The target was an archease domain-containing protein from Methanomicrobiales.

Target sequence: MSYEELSHTADVKIRARAPTREGLFEEAFRALMQVMYGEDRIGNVTRTIDLCADDPQSLLCDFLSEVLYVSEVDGLVFRDARVRLDGTRLHAVLEGEPFDRARHAMGTEVKGISYSGMSIVQDAKGYMLDILFDV

Starting minibinder sequence: MFSREERIAIAKVFAEEQRKALEASGGEEELKKEQRKAQAEFLKLLHTEDEEVREALRRFARENQ

Here is the predicted structure of the unmutated complex.
């Protein structure tokens, strides 16, 4: 006899702020890495991401999804990213390190980025992002 | 649920299969877009609670190494 719970863990909603759109992408990246791997991260290994999307929200969703994929495939944990945006084109340089169970295993496994829960707005202080990480 | 080590191992196989397909296509841009969508779905499958899906992923990894 067995049963299965489909989900019992609440997804993680994050609000990020930055004065620029590039900074907002960088802050969303940092939030994702901190949720997944905690704060003890260094930058010894570099990866790059190049993307194009149809609109700014799709671009951010695709960027963070690619980060998840690269992190999973290469077994890497990233400290930070430097993001350049040109319309709906993105180039990012990510710096991180190999996953270390002793330092990085305390966080939350994120399995995807929710497009439907995302909003990016500009206000007097710059840009604000609400985003939902699927856990 | 898969351990981190199992997820990395399966993900490496998936990534190699995507690389082979893209190389065979000559780097076609439409294939790259479809592959990105598949990557997102694959990540969700790696975190599945469904044992039948996990077994299918293990078989996929074994058969493509």
């Amino acid at each position: 006899m067995s049963y299965e719970e489909l989900s019992h863990t609440a997804d993680v909603k994050i609000r990020a702020r930055a004065p620029t759109r590039e900074g907002l992408f960088e802050e969303a990246f940092r939030a994702l890495m901190q949720v997944m791997y905690g704060e003890d991260r260094i930058g010894n290994v570099t990866r790059t991401i190049d993307l194009c999307a149809d609109d700014p929200q799709s671009l951010l969703c695709d960027f963070l999804s690619e980060v998840l994929y690269v992190s999973e495939v290469d077994g890497l944990v990233f400290r930070d990213a430097r993001v350049r945006l040109d319309g709906t084109r993105l180039h990012a340089v990510l710096e991180g390190e190999p996953f270390d169970r002793a330092r990085h295993a305390m966080g939350t496994e994120v399995k995807g980025i929710s497009y439907s829960g995302m909003s990016i707005v500009q206000d007097a202080k710059g840009y604000m992002l609400d985003i939902l990480f699927d856990v | 649920m898969f351990s981190r080590e199992e997820r990395i191992a399966i993900a490496k196989v998936f990534a190699e299969e995507q690389r082979k397909a893209l190389e065979a296509s000559g780097g076609e841009e439409e294939l790259k877009k479809e592959q990105r969508k598949a990557q997102a779905e694959f990540l969700k499958l790696l975190h599945t609670e469904d044992e039948e899906v996990r077994e299918a992923l293990r078989r996929f990894a074994r058969e493509n190494q």

All structures and binding effects were predicted from computer-generated models of the interface, not measured.

## Trial 1: Ala15 and Asp50

Following p.Ala15Phe and p.Asp50Lys, predicted binding was greatly reduced relative to the starting design, which remained the reference. Ala15, in binder helix 1, had rested against target Val73, while the loop residue Asp50 had no lasting target contact. The variant could not be placed reliably on the target. A phenyl ring may have been too bulky for a space that suited a methyl group, but neither substitution was tested alone.

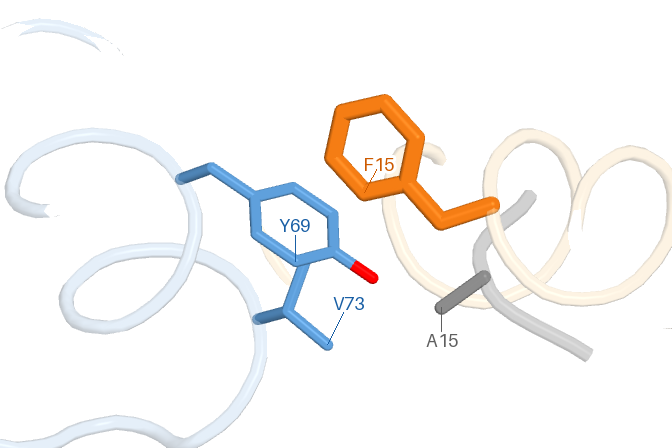
The p.Ala15Phe substitution, with the old side chain in gray, the new one in orange, and target Tyr69 and Val73 in blue. Only one of the repeated predictions is pictured each time, with dashes for its possible hydrogen bonds; the text goes by what most predictions agree on, which may be fewer bonds.

## Trial 2: Phe14

The p.Phe14Tyr variant, modelled in complex with the target, seemed to bind about as well as the reference and was not retained. Both rings at this helix 1 position lay against target Tyr69. The aromatic contact was preserved, and the added hydroxyl apparently contributed little.

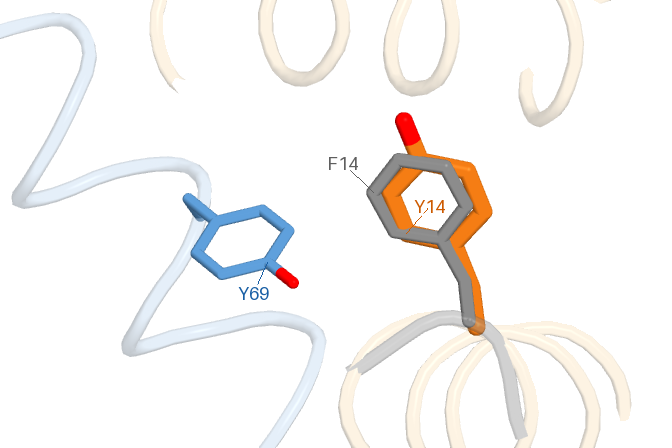
The p.Phe14Tyr substitution beside target Tyr69.

## Trial 3: Ala11

Introducing p.Ala11Tyr into the binder sharply lowered its predicted affinity, so the reference stood. Ala11, in helix 1, had nestled against target Glu72 and Val73, and with tyrosine no dependable binding arrangement emerged. Alanine lets helices approach closely, and a large ring probably obstructed that approach.

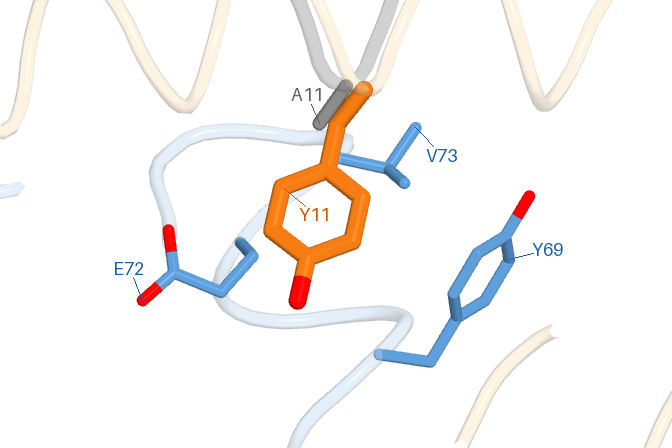
The p.Ala11Tyr substitution with target Tyr69, Glu72 and Val73.

## Trial 4: Glu49

Within the binder, the p.Glu49Phe substitution greatly decreased computed affinity and was discarded. Glu49 lay in a loop and had no persistent target contact, yet the variant's position on the target became uncertain. The contacts did not explain this, although trading a charge for a hydrophobic ring might have disturbed the loop.

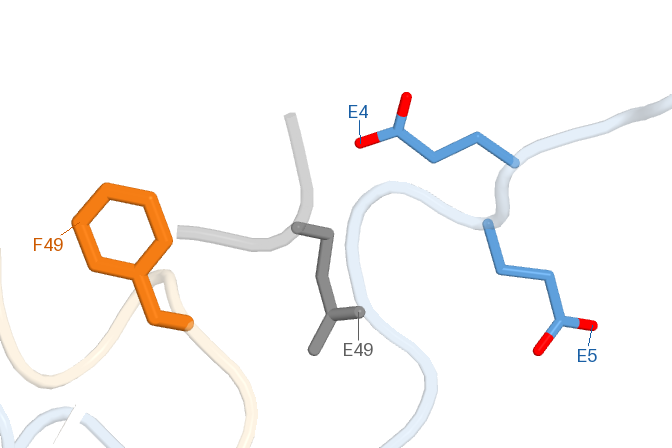
The p.Glu49Phe variant laid onto the reference pose, with target Glu4 and Glu5.

## Trial 5: Gln39 and Phe60

Following p.Gln39Arg and p.Phe60Trp, predicted binding was enhanced, and both substitutions entered the reference. Gln39, in binder helix 2, had leaned on target Tyr69. Arginine kept that contact and added a salt bridge to target Glu66, illustrating how its long stem can pack while its positive tip pairs with an acid. Position 60, in binder helix 3, did not steadily engage the target with either ring. The salt bridge was a plausible source of the gain, but the paired substitutions left the credit unresolved.

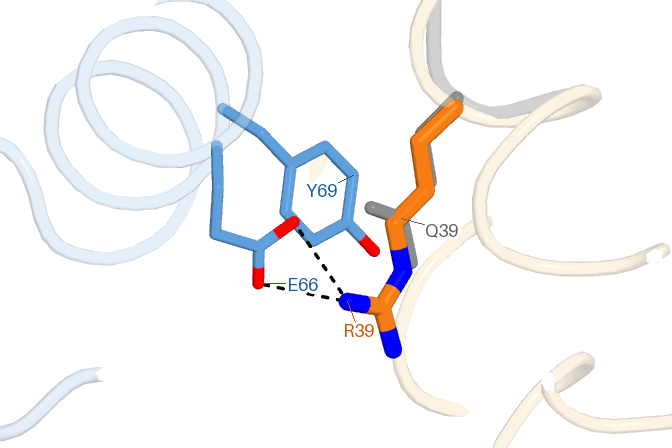
The p.Gln39Arg substitution with target Glu66 and Tyr69.

## Trial 6: Arg4

The p.Arg4Gly variant, modelled with the target, was seemingly a weaker binder and was set aside. Arg4, in binder helix 1, had packed against target Tyr37 and Phe99, hydrogen-bonded to Tyr37 and the Ser71 backbone, and formed a salt bridge with Glu72. Glycine, lacking a side chain, kept none of this, and the neighbouring bridge from binder Glu5 to target Arg101 also disappeared. Its flexibility may additionally have loosened the start of the helix.

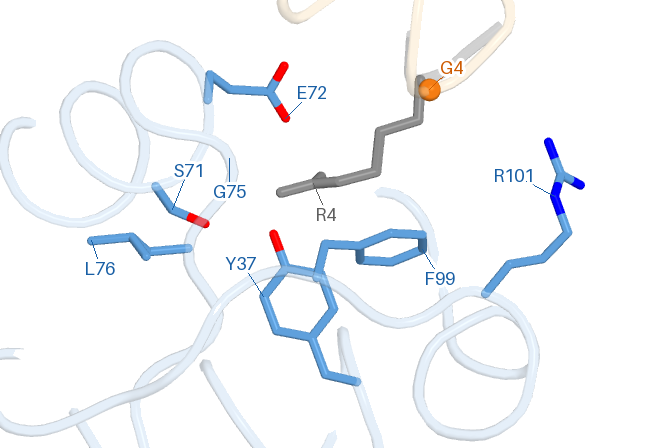
The p.Arg4Gly substitution among target residues including Tyr37, Ser71, Glu72, Phe99 and Arg101.

## Trial 7: Thr48

Introducing p.Thr48Ser raised the binder's predicted affinity, and this variant became the reference. Neither residue at this loop position made a lasting target contact, so the interface offered no direct explanation. Serine lacks threonine's branching methyl group and may have let the loop settle more comfortably.

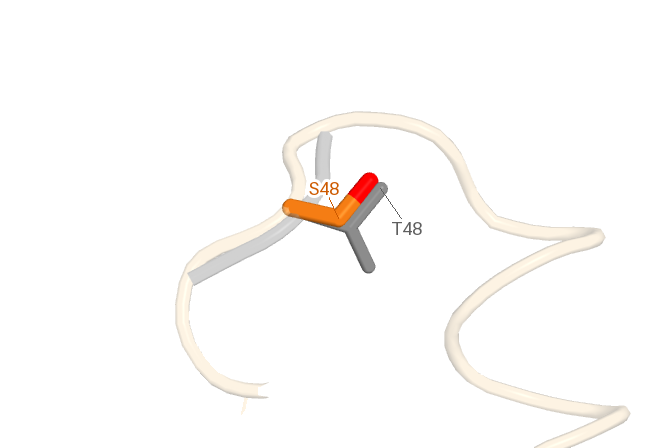
The p.Thr48Ser substitution, with no target residue near enough to draw.

## Trial 8: Arg39 and Glu49

Within the binder, p.Arg39Tyr and p.Glu49Asp together caused a large decrease in expected affinity, and neither was kept. Arg39 had bridged to target Glu66 and lain against Tyr69, whereas binder Glu49 had no regular partner on the target. The variant gave no trustworthy model of the complex. Tyrosine could not supply the positive charge for that bridge, but shortening the loop's acidic side chain may also have mattered, given the sensitivity of position 49 in trial 4.

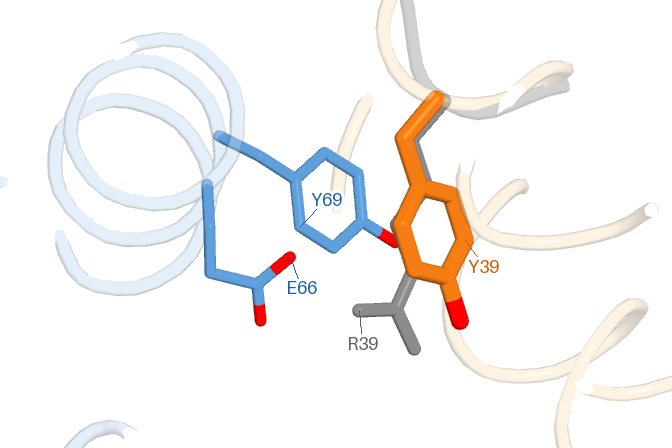
The p.Arg39Tyr substitution with target Glu66 and Tyr69.

## Trial 9: Leu43 and His47

Following p.Leu43Trp and p.His47Val, both in helix 2, computed binding was much reduced, leaving the reference unchanged. Leu43 had fitted against target Leu68, Tyr69 and Glu72. Tryptophan gave up Tyr69 and instead reached target Lys111, packing against it and hydrogen-bonding to its backbone. Valine at position 47 retained histidine's contact with target Lys111 but lost its packing and hydrogen bond with Glu109. Binder Lys12 also lost its hydrogen bond to the target Val73 backbone. The new contacts apparently failed to offset these losses, though the blame could not be apportioned.

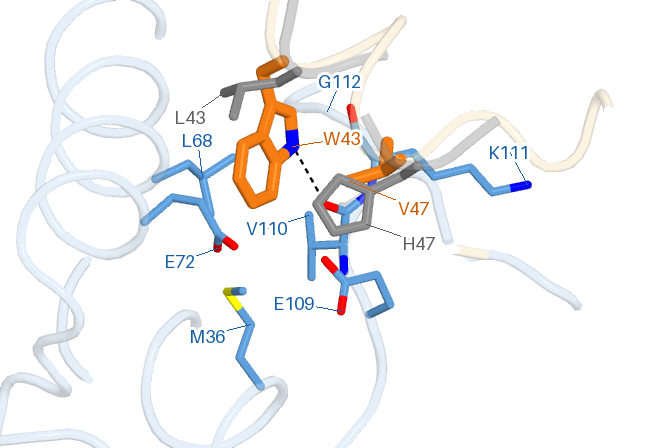
The p.Leu43Trp and p.His47Val substitutions among target residues including Leu68, Glu72, Glu109 and Lys111.

## Trial 10: Leu22 and Ser48

The variant carrying p.Leu22Ile and p.Ser48Thr appeared to bind more weakly when modelled, so the reference kept Leu22 and Ser48. Neither position, in helix 1 and a loop respectively, engaged the target consistently before or after. Restoring threonine undid the favorable substitution of trial 7 and could have accounted for the decline, leaving the effect of isoleucine unknown.

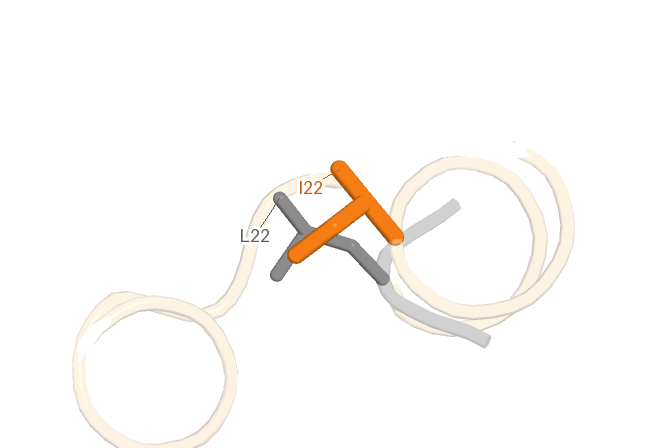
The p.Leu22Ile substitution, with no target residue within drawing range.

## Trial 11: Met1

Introducing p.Met1His greatly lowered predicted affinity, and methionine was retained. Met1 had only grazed target Glu109, and histidine found no stable partner, but the binder shifted on the target. Binder Lys33 and Arg54 gained salt bridges to target Asp54 and Glu109, respectively, and binder Phe42 settled against target Tyr69. Meanwhile, binder Arg4 left target Phe99, and binder Glu5 and Arg7 lost their respective bridges to target Arg101 and Glu72. This suggested that the original helix 1 contacts were worth more than their replacements, although the cause of the shift was unclear.

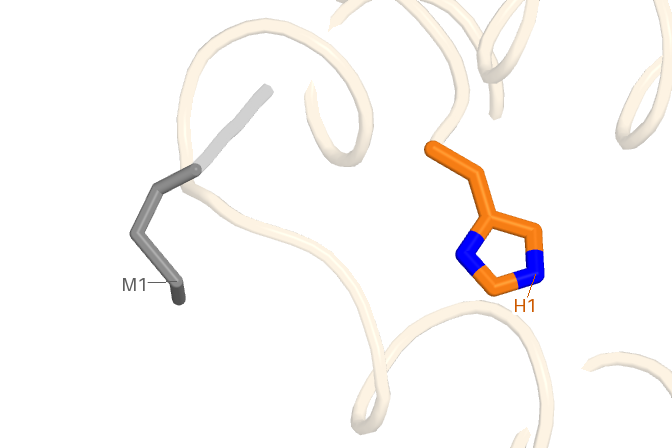
The p.Met1His substitution, with the old binder laid onto the new pose and no target residue close enough to draw.

## Trial 12: Arg7 and Phe42

Within the binder, p.Arg7Met and p.Phe42Tyr steeply decreased modelled affinity and were dropped. Arg7, in helix 1, had formed salt bridges with target Glu72 and Glu109, whereas uncharged methionine merely brushed Glu109. In helix 2, Tyr42 sat more fully against target Tyr69 than phenylalanine had. Elsewhere, binder Glu49 gained a bridge to target Lys111, but binder Lys12 lost its bond to the target Val73 backbone and binder Leu43 parted from target Glu72. Removing a positive charge from this acidic patch was a likely cost, though it was not tested separately.

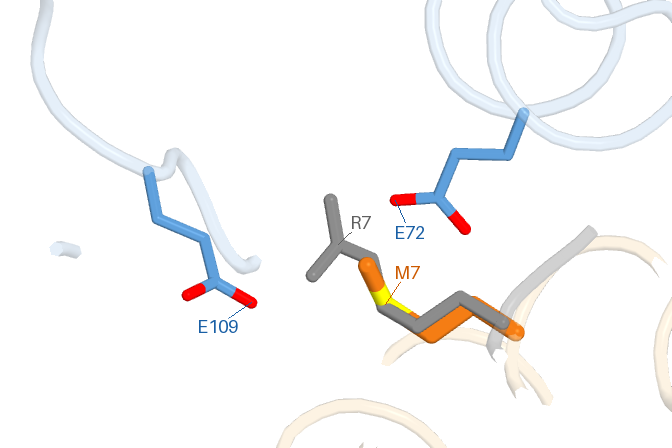
The p.Arg7Met substitution with target Glu72 and Glu109.

## Trial 13: Arg39 and Lys44

Following p.Arg39Asp and p.Lys44Glu, predicted binding fell far below that of the reference, which stayed in place. Both substitutions reversed a charge on helix 2, where Arg39 had engaged target Glu66 and Tyr69, and Lys44 had made glancing contact with target Lys111. No convincing bound arrangement was found. Aspartate would be expected to repel target Glu66, but a contribution from position 44 could not be excluded.

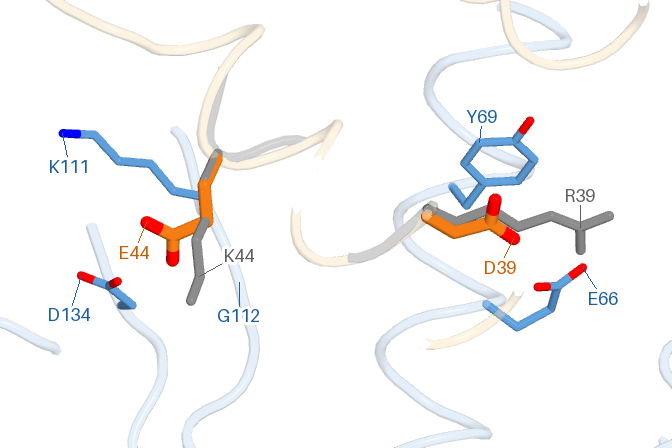
The p.Arg39Asp and p.Lys44Glu substitutions with target Glu66, Tyr69, Lys111, Gly112 and Asp134.

## Trial 14: His47

The p.His47Tyr variant, modelled in the complex, seemed a much weaker binder and was not adopted. Like histidine, tyrosine lay against target Glu109 and Lys111, but it hydrogen-bonded to target Glu72 instead of Glu109. Binder Arg39 also gained packing against target Glu66. These modest differences did not readily explain so large a decline; histidine's compact ring or its bond to Glu109 may have suited this site particularly well.

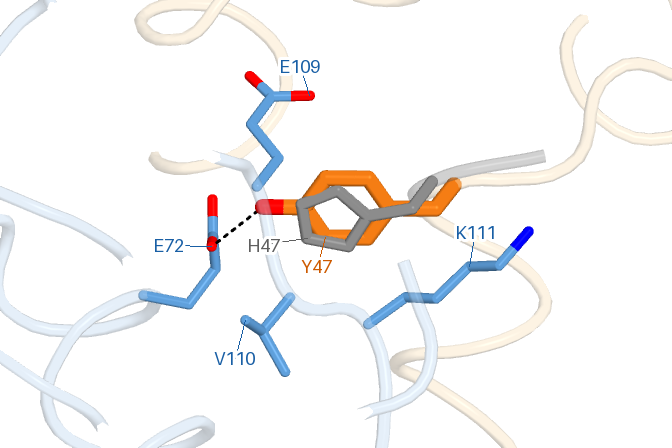
The p.His47Tyr substitution with target Glu72, Glu109, Val110 and Lys111.

## Trial 15: Ile8

Introducing p.Ile8Gln raised computed affinity, and the substitution joined the reference. Ile8, in helix 1, had rested on Gly75 in a target loop. Glutamine instead hydrogen-bonded to the backbone of target Val73, and binder Arg39 gained packing against target Glu66. Backbone carbonyls near the end of a helix often lack partners, so an amide donor probably suited this spot better than a hydrocarbon side chain.

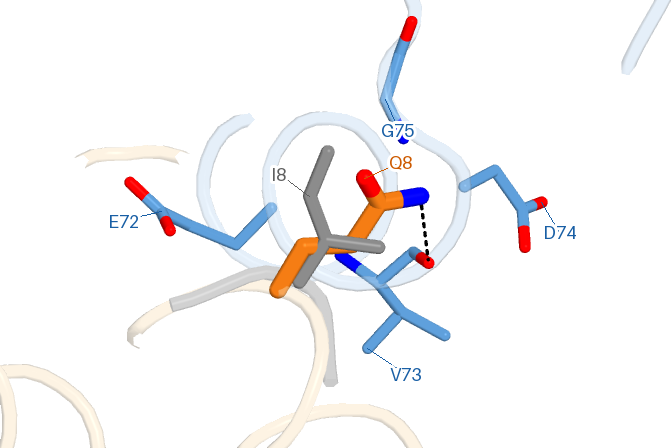
The p.Ile8Gln substitution with target Glu72, Val73, Asp74 and Gly75.

## Trial 16: Ala11

Within the binder, p.Ala11Asn strongly decreased predicted affinity, so alanine stayed. Asparagine kept alanine's contact with target Val73 but not with Glu72. Binder Lys12 and Ala15 both lost their hold on target Val73, and binder Arg39 no longer packed against target Glu66. Together with trial 3, this suggested that position 11 had little spare room for either an aromatic ring or a smaller polar group.

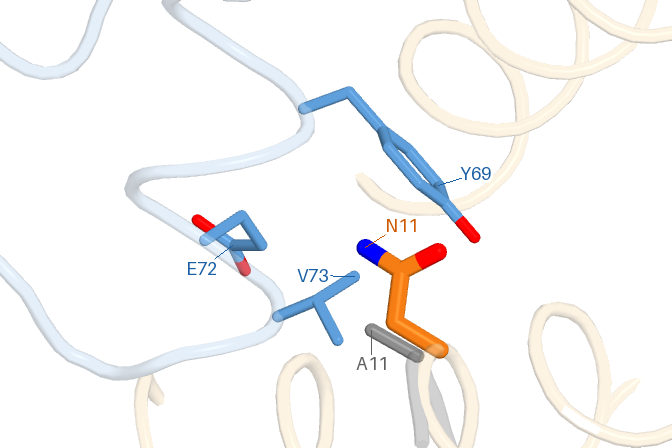
The p.Ala11Asn substitution with target Tyr69, Glu72 and Val73.

## Trial 17: Leu43

Following p.Leu43Lys, predicted binding was essentially unaltered, and the reference kept leucine. Lysine preserved the contact with target Leu68 but exchanged packing against Tyr69 and Glu72 for a salt bridge to Glu72. The charge pair seemingly compensated for the lost packing without surpassing it.

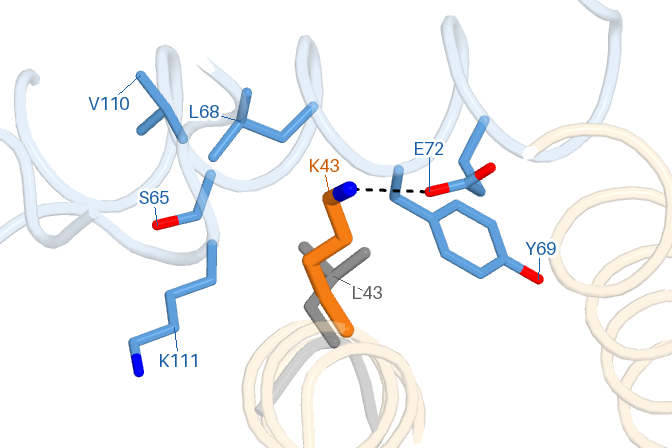
The p.Leu43Lys substitution among target residues including Leu68, Tyr69 and Glu72.

## The resulting design

The best design overall came from trial 15 and carried p.Ile8Gln, p.Gln39Arg, p.Thr48Ser and p.Phe60Trp. It was predicted to bind far better than the starting design, and its interface was modelled with confidence.

Final sequence: MFSREERQAIAKVFAEEQRKALEASGGEEELKKEQRKARAEFLKLLHSEDEEVREALRRWARENQ

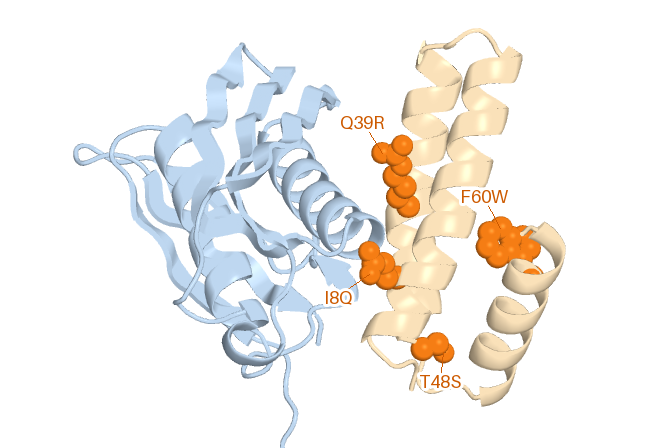
The whole final complex, with the target in pale blue, the binder in pale orange and the side chains that differ from the start as orange spheres.

## What the predictions favored

The predictions favored binder helices 1 and 2 fitting closely against the target helix bearing Glu66, Tyr69, Glu72 and Val73. At the centre, binder position 11 was best served by alanine, as was position 15 on less direct evidence. Binder position 14 accepted phenylalanine or tyrosine against target Tyr69, and position 43 accepted leucine or lysine against target Leu68 and Glu72.

Around this centre, the favored designs offered complementary charges: binder Arg7 for target Glu72 and Glu109, binder Arg39 for target Glu66, and binder Glu5 for target Arg101. Binder Arg4 supplied a long side chain against target Phe99. Hydrogen bonds ran from binder Gln8 and Lys12 to the target Val73 backbone, and from binder His47 to target Glu72 and Glu109. In the binder's loop, serine was preferred to threonine at position 48, while the separate value of Trp60 in helix 3 remained unknown.

The predictions argued against enlarging binder Ala11, stripping the Arg4 side chain or replacing His47 with tyrosine. Paired substitutions also cautioned against losing the positive charges at positions 7 and 39. Even binder residues with little target contact were not freely replaceable, as both p.Met1His and p.Glu49Phe carried large predicted costs.